# Side-chain replacements in a minibinder against a putative tRNA methyltransferase

A proline at the start of a short helical stretch marked the centre of the binding site on the target, a putative tRNA (cytidine(34)-2'-O)-methyltransferase from Bdellovibrionota. With an isoleucine and a phenylalanine, it offered a nonpolar patch to a 66-residue minibinder. All structures and outcomes described here were computed, and they remain plausible predictions that no experiment has checked.

Target sequence: MSKDAIFNIVLYAPDIPGNTGSIGRTCIALGARLVLIKPYGFDLSEKAVRRAGLDYWKHVDVAEYENWDEFYQKESPKDEDLFFYTKTAKENHFYGRGYTKGCYLVFGSETKGLPKHIFETFPNRLFCLPMFSEHVRSLNLSNVATAVAYEALRNISY

Starting binder sequence: NEYLYPISFDIQEQYLEDVAKDEDTITEKDKEAVLEFIKKHPEKVKYKNYRQFKEWVRKFLKELNQ

The two are predicted to dock like this:
């Protein structure tokens, strides 16, 4: 039941089906809900989403919304329960940010990032993972989401 | 159009790995041929999302194998 989930992992306009699939597995492992906001450039039935040999996708608690406004209206999240992750928030790292049960961990498109209006509407809710090497410019979305999800778990449960 | 220029090579590699999961007939040699073409002729490779990239790969490999 979505209200019993420890938190929500929200993917805005995800582009790479394998990342969505991997994040779905993380959701199952943590008892988190997966929220997908259209548009996607792939079909959720794609084998790349479900990964060969594992039938875990049927267990994912997933909700889909047509756009950000539909998500925001129907979920009605409090501002303090919204956490947006973006590389442009370099000085506002993701550790110990007051994660609560049922909060929303929001990640942008692998190719387009978060929509412009998010930066304008929620300027104080933008967080990053610290990066210490000039040789790596970005992390894979599924790695980022998993790292954030386990920090949120630690913060909420421990 | 947000993709007037090629998406980063890392993203294209991720796309191609996923295409190979969707298309059982794509071999390691096929993947190498796709990536080599993208490196040599990035201006000829245009798509807006994963679905269009997969369609492009199918067309490219069909033409390559004739």
């Amino acid at each position: 039941m979505s209200k019993d989930a420890i938190f929500n992992i929200v993917l805005y306009a995800p582009d790479i089906p394998g990342n969505t699939g991997s994040i779905g597995r993380t959701c199952i492992a943590l008892g988190a809900r997966l929220v997908l906001i259209k548009p996607y450039g792939f079909d959720l039935s794609e084998k790349a989403v479900r990964r060969a040999g594992l039938d875990y996708w049927k267990h994912v608690d997933v909700a889909e919304y047509e756009n950000w406004d539909e998500f925001y209206q129907k979920e009605s999240p409090k501002d303090e329960d919204l956490f947006f992750y973006t590389k442009t928030a370099k000085e506002n790292h993701f550790y110990g940010r007051g994660y609560t049960k049922g909060c929303y961990l929001v990640f942008g498109s692998e190719t387009k990032g978060l929509p412009k209006h998010i930066f304008e509407t929620f300027p104080n809710r933008l967080f990053c993972l610290p990066m210490f090497s000039e040789h790596v410019r970005s992390l894979n979305l599924s790695n980022v989401a998993t790292a954030v999800a386990y920090e949120a778990l630690r913060n909420i449960s421990y | 159009n947000e993709y007037l220029y090629p998406i980063s090579f890392d993203i294209q590699e991720q796309y191609l790995e996923d295409v190979a999961k969707d298309e059982d007939t794509i071999t390691e040699k096929d993947k190498e041929a796709v990536l080599e073409f993208i490196k040599k002729h990035p201006e000829k490779v245009k798509y807006k999302n994963y679905r269009q990239f997969k369609e492009w790969v199918r067309k490219f490999l069909k033409e390559l194998n004739q």

Helix 1 of the starting binder ran past target I16 and P17 towards target A48, while helix 3 met target P17, G41, F42 and E46. Each variant was made from, and compared with, the best design so far, called the parent. Replacements always refer to the binder.

## D18M/R51W

D18M/R51W greatly reduced predicted binding. In the parent, D18 of helix 1 lay against target P17 and A48 and hydrogen-bonded to the backbone of target G18, while R51 of helix 3 formed a backbone-to-backbone hydrogen bond with target G41. The variant could not be placed reliably. Methionine's lack of a side-chain oxygen or tryptophan's bulk may have been responsible.

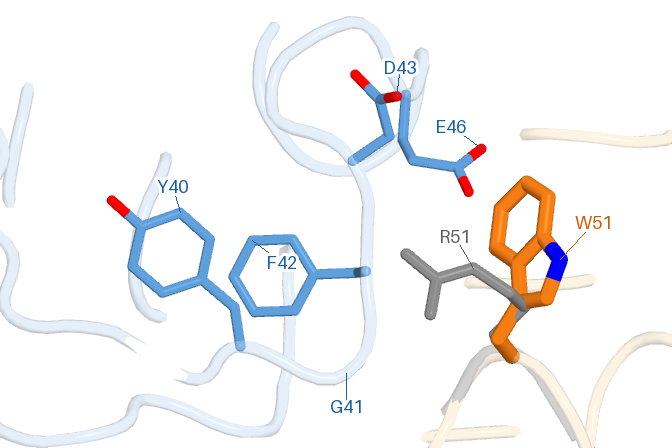
R51W laid onto the parent's pose, with the old side chain in gray, the new one in orange and target Y40, G41, F42, D43 and E46 in blue. Each close-up shows one of several predicted models, with close polar atoms joined by dashes; the description keeps to bonds found in a majority of the models.

## D22E/K54L

With D22E/K54L, the modelled interaction became much weaker. Binder D22, in helix 1, had hydrogen-bonded to the backbone of target K47 and A48, and binder K54, in helix 3, had formed a salt bridge with target E46. No dependable pose emerged, but leucine cannot form that bridge, and the longer glutamate may have overshot the backbone groups.

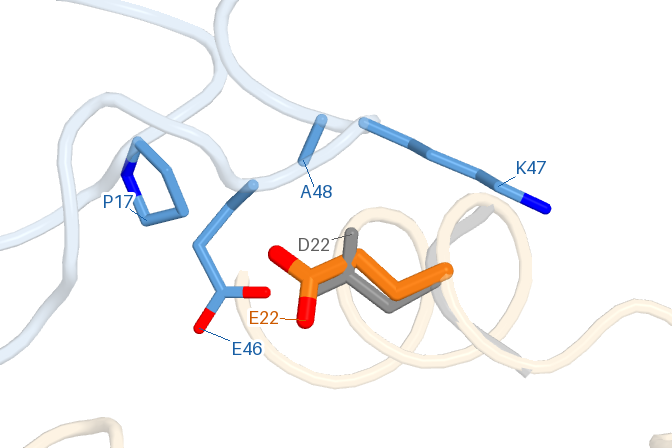
D22E superimposed on the parent's pose, beside target P17, E46, K47 and A48.

## Y15N/R51Y

The Y15N/R51Y variant was predicted to bind far worse. Binder Y15, in helix 1, had rested on target I16, which a small, polar asparagine would probably cover poorly. The other replacement put an aromatic ring on the residue that had contacted target G41. The binder's placement became uncertain, and neither change could be singled out.

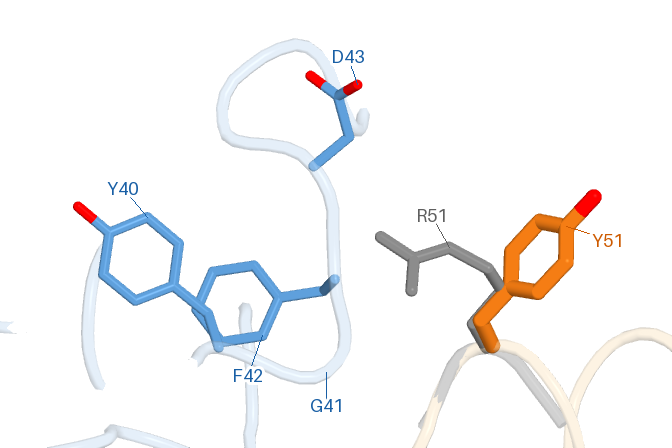
R51Y laid onto the parent's pose, near target Y40, G41, F42 and D43.

## R51Q

On its own, R51Q was predicted to be harmful. The binder's arginine had lain against target G41, although their hydrogen bond used backbone atoms that glutamine also has. Without a trustworthy pose for the variant, the cause stayed unclear. The starting design remained the parent.

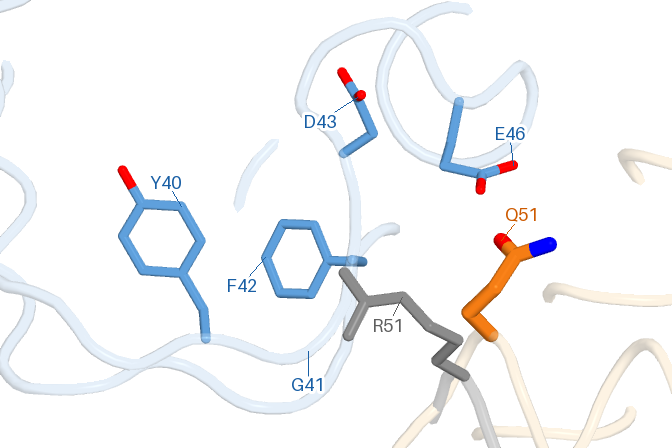
R51Q with target Y40, G41, F42, D43 and E46.

## D18S/K21L

D18S/K21L, both in helix 1, improved predicted binding. Serine gave up the contact with target A48 but still touched target P17 and hydrogen-bonded to the backbone of target G18. Binder K21 had rested on target A48 with its positive charge near that of target R51; leucine instead packed against target A48 and A52, and its backbone hydrogen-bonded to that arginine.

Elsewhere, binder D10 gained a salt bridge with target R137, binder I11 reached target E110, and binder Q14 hydrogen-bonded to target N19, while binder R51 stopped packing against target G41. Trading charge repulsion for nonpolar contact plausibly helped, though the replacements were not separated. Both were carried forward.

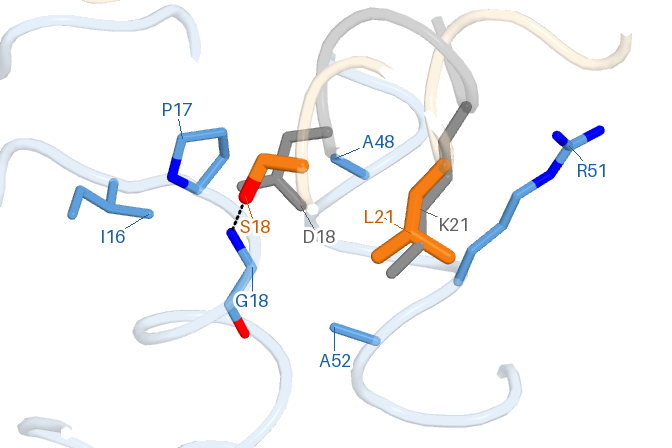
D18S/K21L among target I16, P17, G18, A48, R51 and A52.

## Y5Q/R51Q

After Y5Q/R51Q, predicted binding was essentially unchanged. Binder position 5, in a loop, had no stable target contact with either side chain. At binder position 51, the backbone hydrogen bond to target G41 gave way to a hydrogen bond with target E46, perhaps a roughly even exchange. The parent was retained.

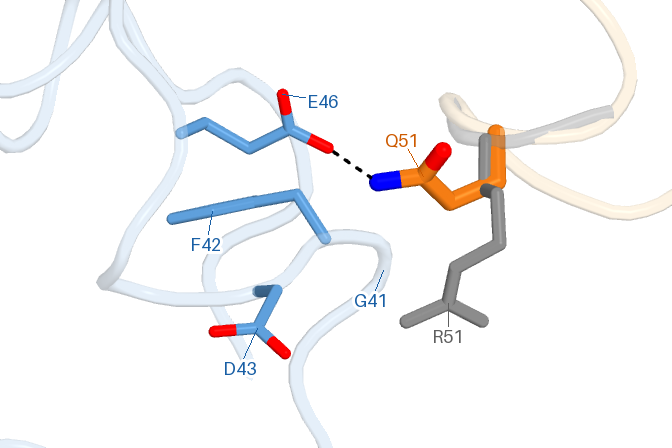
R51Q alongside target G41, F42, D43 and E46.

## L21F

L21F weakened the modelled interaction. Phenylalanine lay against target A48 and R51, but lacked leucine's contact with target A52 and its backbone hydrogen bond to target R51. A branched aliphatic side chain apparently fitted the two alanines better than a larger, flat ring, and leucine was kept.

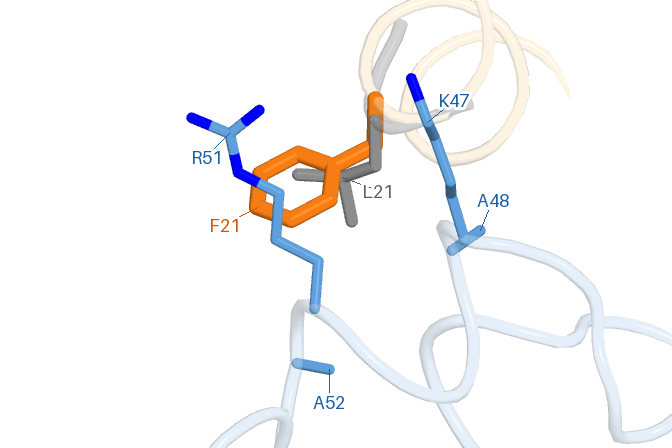
L21F facing target K47, A48, R51 and A52.

## K48F/R51Q

The K48F/R51Q variant was predicted to bind better. Binder Q51 again hydrogen-bonded to target E46 in place of the backbone link to target G41, and binder D22 lost its packing against target A48. Neither lysine nor phenylalanine at loop position 48 of the binder touched the target consistently.

Because R51Q had been unfavorable alone in the starting design and neutral alongside Y5Q, its effect may have depended on context, or K48F may have acted through the binder's own fold. The contacts did not settle this. The variant became the parent.

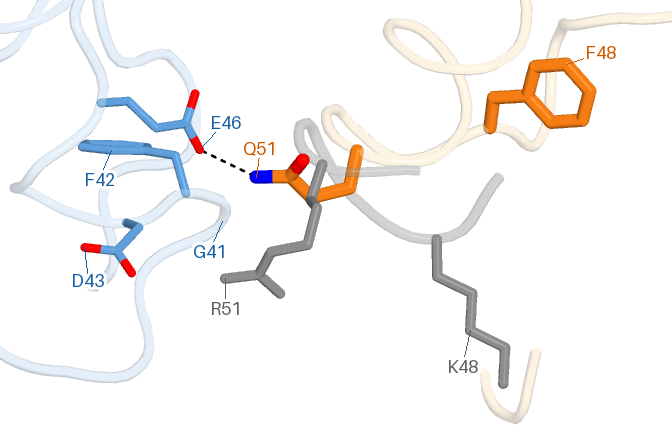
K48F/R51Q with target G41, F42, D43 and E46.

## I11R/K54E

I11R/K54E was predicted to be very harmful. Binder I11, in helix 1, had packed against target I16 and E110, and binder K54 had paired with target E46. The variant had no reliable pose. Arginine would bring a charge to a partly nonpolar contact, and glutamate would turn an attraction into a repulsion, so either could have contributed.

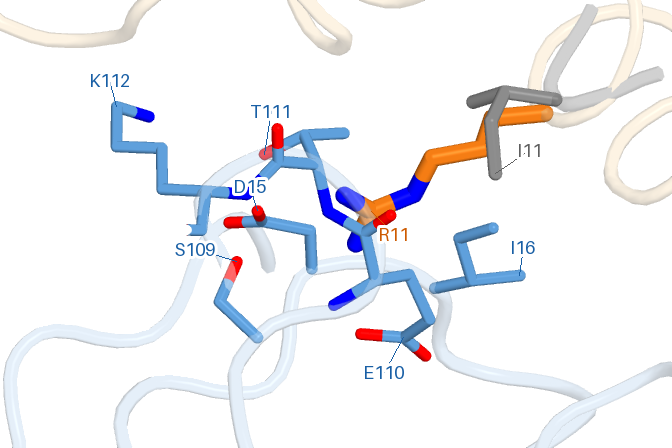
I11R overlaid on the parent's pose, with target D15, I16, S109, E110, T111 and K112.

## E13D

With E13D, predicted binding was reduced. Neither acid at this helix 1 position held a steady contact with the target, so the interface offered no direct explanation. Aspartate generally favors helices less than glutamate does, and it may have destabilized the helix that carried much of the binding surface.

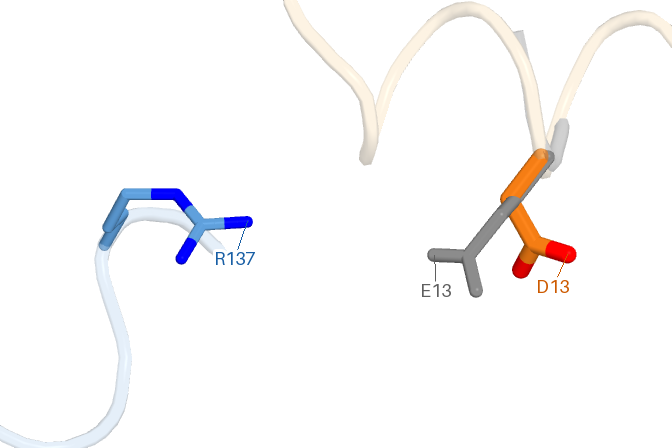
E13D shown with target R137.

## K54Q

K54Q made the modelled interaction weaker. Where lysine had formed a salt bridge with target E46, neutral glutamine only grazed it, and the hydrogen bond from binder Q51 to the same glutamate also disappeared. This single replacement supported a role for positive charge at binder position 54, consistent with the paired variants that had put leucine or glutamate there.

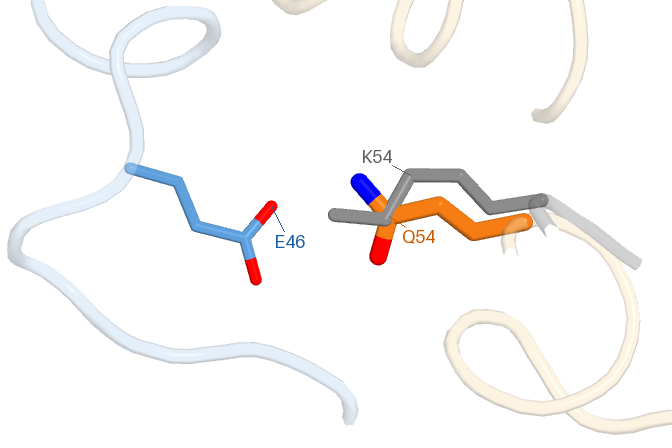
K54Q opposite target E46.

## Y5Q

On its own, Y5Q was predicted to be helpful. In this parent, the loop tyrosine rested on target K112, whereas glutamine made no lasting target contact. That loss did not explain the gain, although it suggested that the tyrosine's contact was dispensable. Y5Q had been part of a neutral pair in an earlier parent, so the benefit may have depended on the surrounding sequence. It was carried forward.

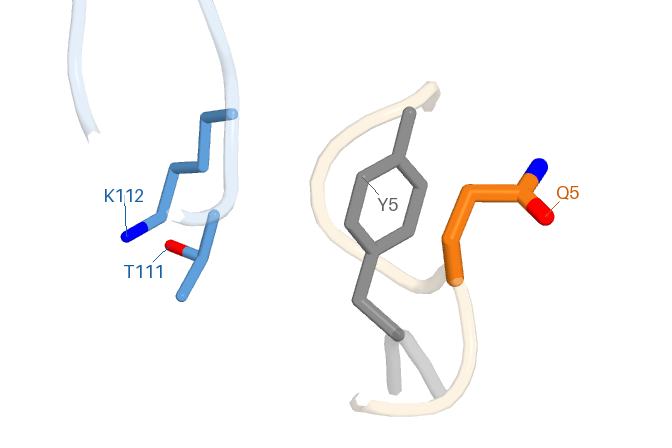
Y5Q near target T111 and K112.

## I7Y/Q14N

I7Y/Q14N sharply reduced predicted binding. Tyrosine at loop position 7 lost the contact that isoleucine had made with target T111. Asparagine at helix 1 position 14 kept glutamine's partners, packing against target I16 and hydrogen-bonding to target N19 and N140.

The binder shifted, however: its Y3 met target T86, K87 and V144, while its I11 left target I16. The shorter amide may have pulled the helix out of position, or the larger ring may have displaced the loop. In either case, the new contacts did not appear to compensate.

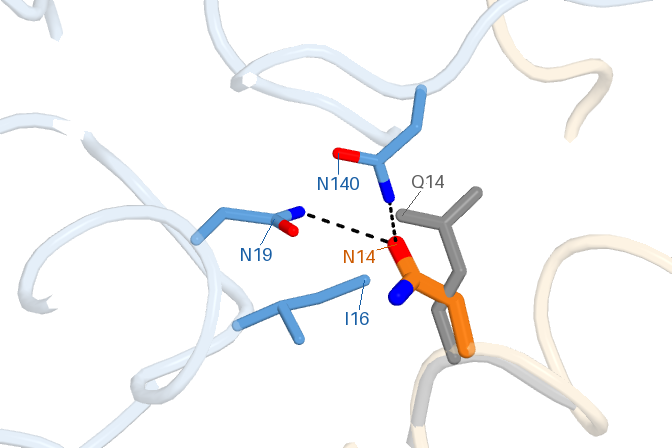
Q14N with target I16, N19 and N140.

## Y3G

Y3G was predicted to be harmless, with no clear gain. Neither tyrosine nor glycine at this loop position engaged the target steadily, which fitted the small consequence of removing an entire ring. The parent kept its tyrosine.

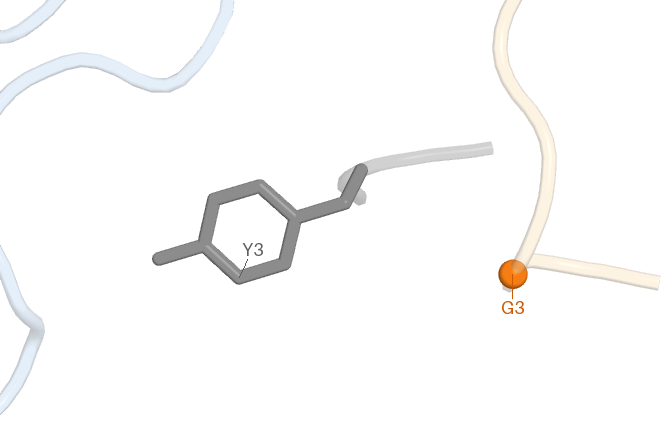
Y3G with the parent laid onto the variant's pose and no target residue near enough to draw.

## Y50M

With Y50M, the design was predicted to bind much worse. Binder Y50, in helix 3, had packed against both target P17 and F42, and without it no convincing pose was found. Aromatic rings sit well against proline and phenylalanine, and flexible methionine probably could not supply the same broad, rigid face despite being nonpolar.

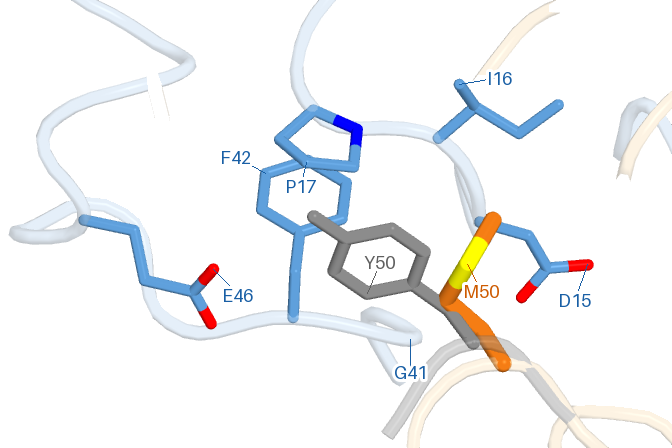
Y50M superimposed on the parent's pose, among target D15, I16, P17, G41, F42 and E46.

## Y3A/D22R

Y3A/D22R left the modelled interaction far weaker. Binder position 3 still made no stable contact. At binder position 22, arginine replaced the repulsion from target E46 with a salt bridge and lay against target K47, but it gave up aspartate's hydrogen bonds to the backbone of target K47 and A48. Binder Q51 also lost its bond to target E46.

Since glycine had been tolerated at position 3, D22R was the likelier cause, although it was not tested alone. Aspartate is well suited to accepting hydrogen bonds from backbone amides at the start of a helix, and that role may have outweighed the nearby like charge.

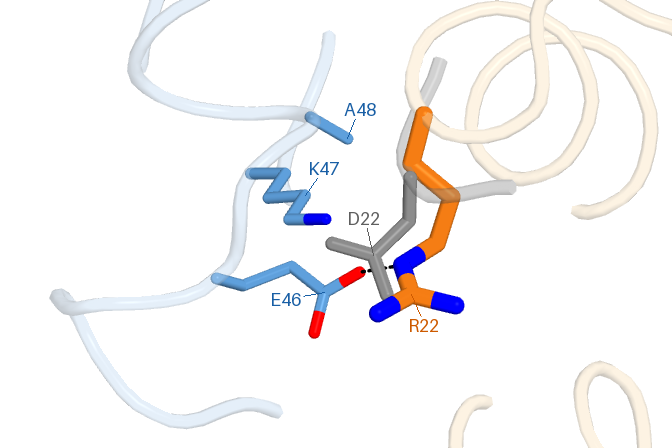
D22R beside target E46, K47 and A48.

## The final design: Y5Q/D18S/K21L/K48F/R51Q

The best design overall carried Y5Q/D18S/K21L/K48F/R51Q. It was predicted to bind far better than the starting binder, and its interface was modelled with confidence.

Final binder sequence: NEYLQPISFDIQEQYLESVALDEDTITEKDKEAVLEFIKKHPEKVKYFNYQQFKEWVRKFLKELNQ

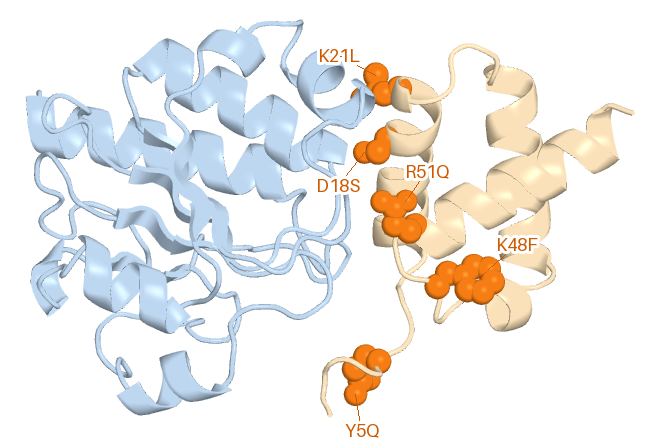
The whole final complex, with the target in pale blue, the binder in pale orange and the side chains changed by Y5Q/D18S/K21L/K48F/R51Q as orange spheres.

The predictions favored a binder that covered the target's nonpolar patch, with I11, Q14 and Y15 against target I16 and an aromatic Y50 across target P17 and F42. On either side, binder I7 touched target T111, and binder L21 suited target A48 and A52 better than phenylalanine did. Binder Q5 and F48 belonged to the favored sequence without making steady target contacts.

The favored polar groups were a small serine at binder position 18 for the backbone of target G18, glutamine at 14 for target N19 and N140, and aspartate at 22 for the backbone of target K47 and A48, although each was varied only alongside another replacement. Target E46 was best served by a positive K54 together with Q51 on the binder, while binder D24 paired with target R51.

The predictions argued most directly against removing the ring at binder position 50 or the charge at 54, and against phenylalanine at 21 or aspartate at 13. More tentatively, they discouraged disturbing the packing around target I16, or giving up the backbone hydrogen bonds of binder D22 for a new salt bridge.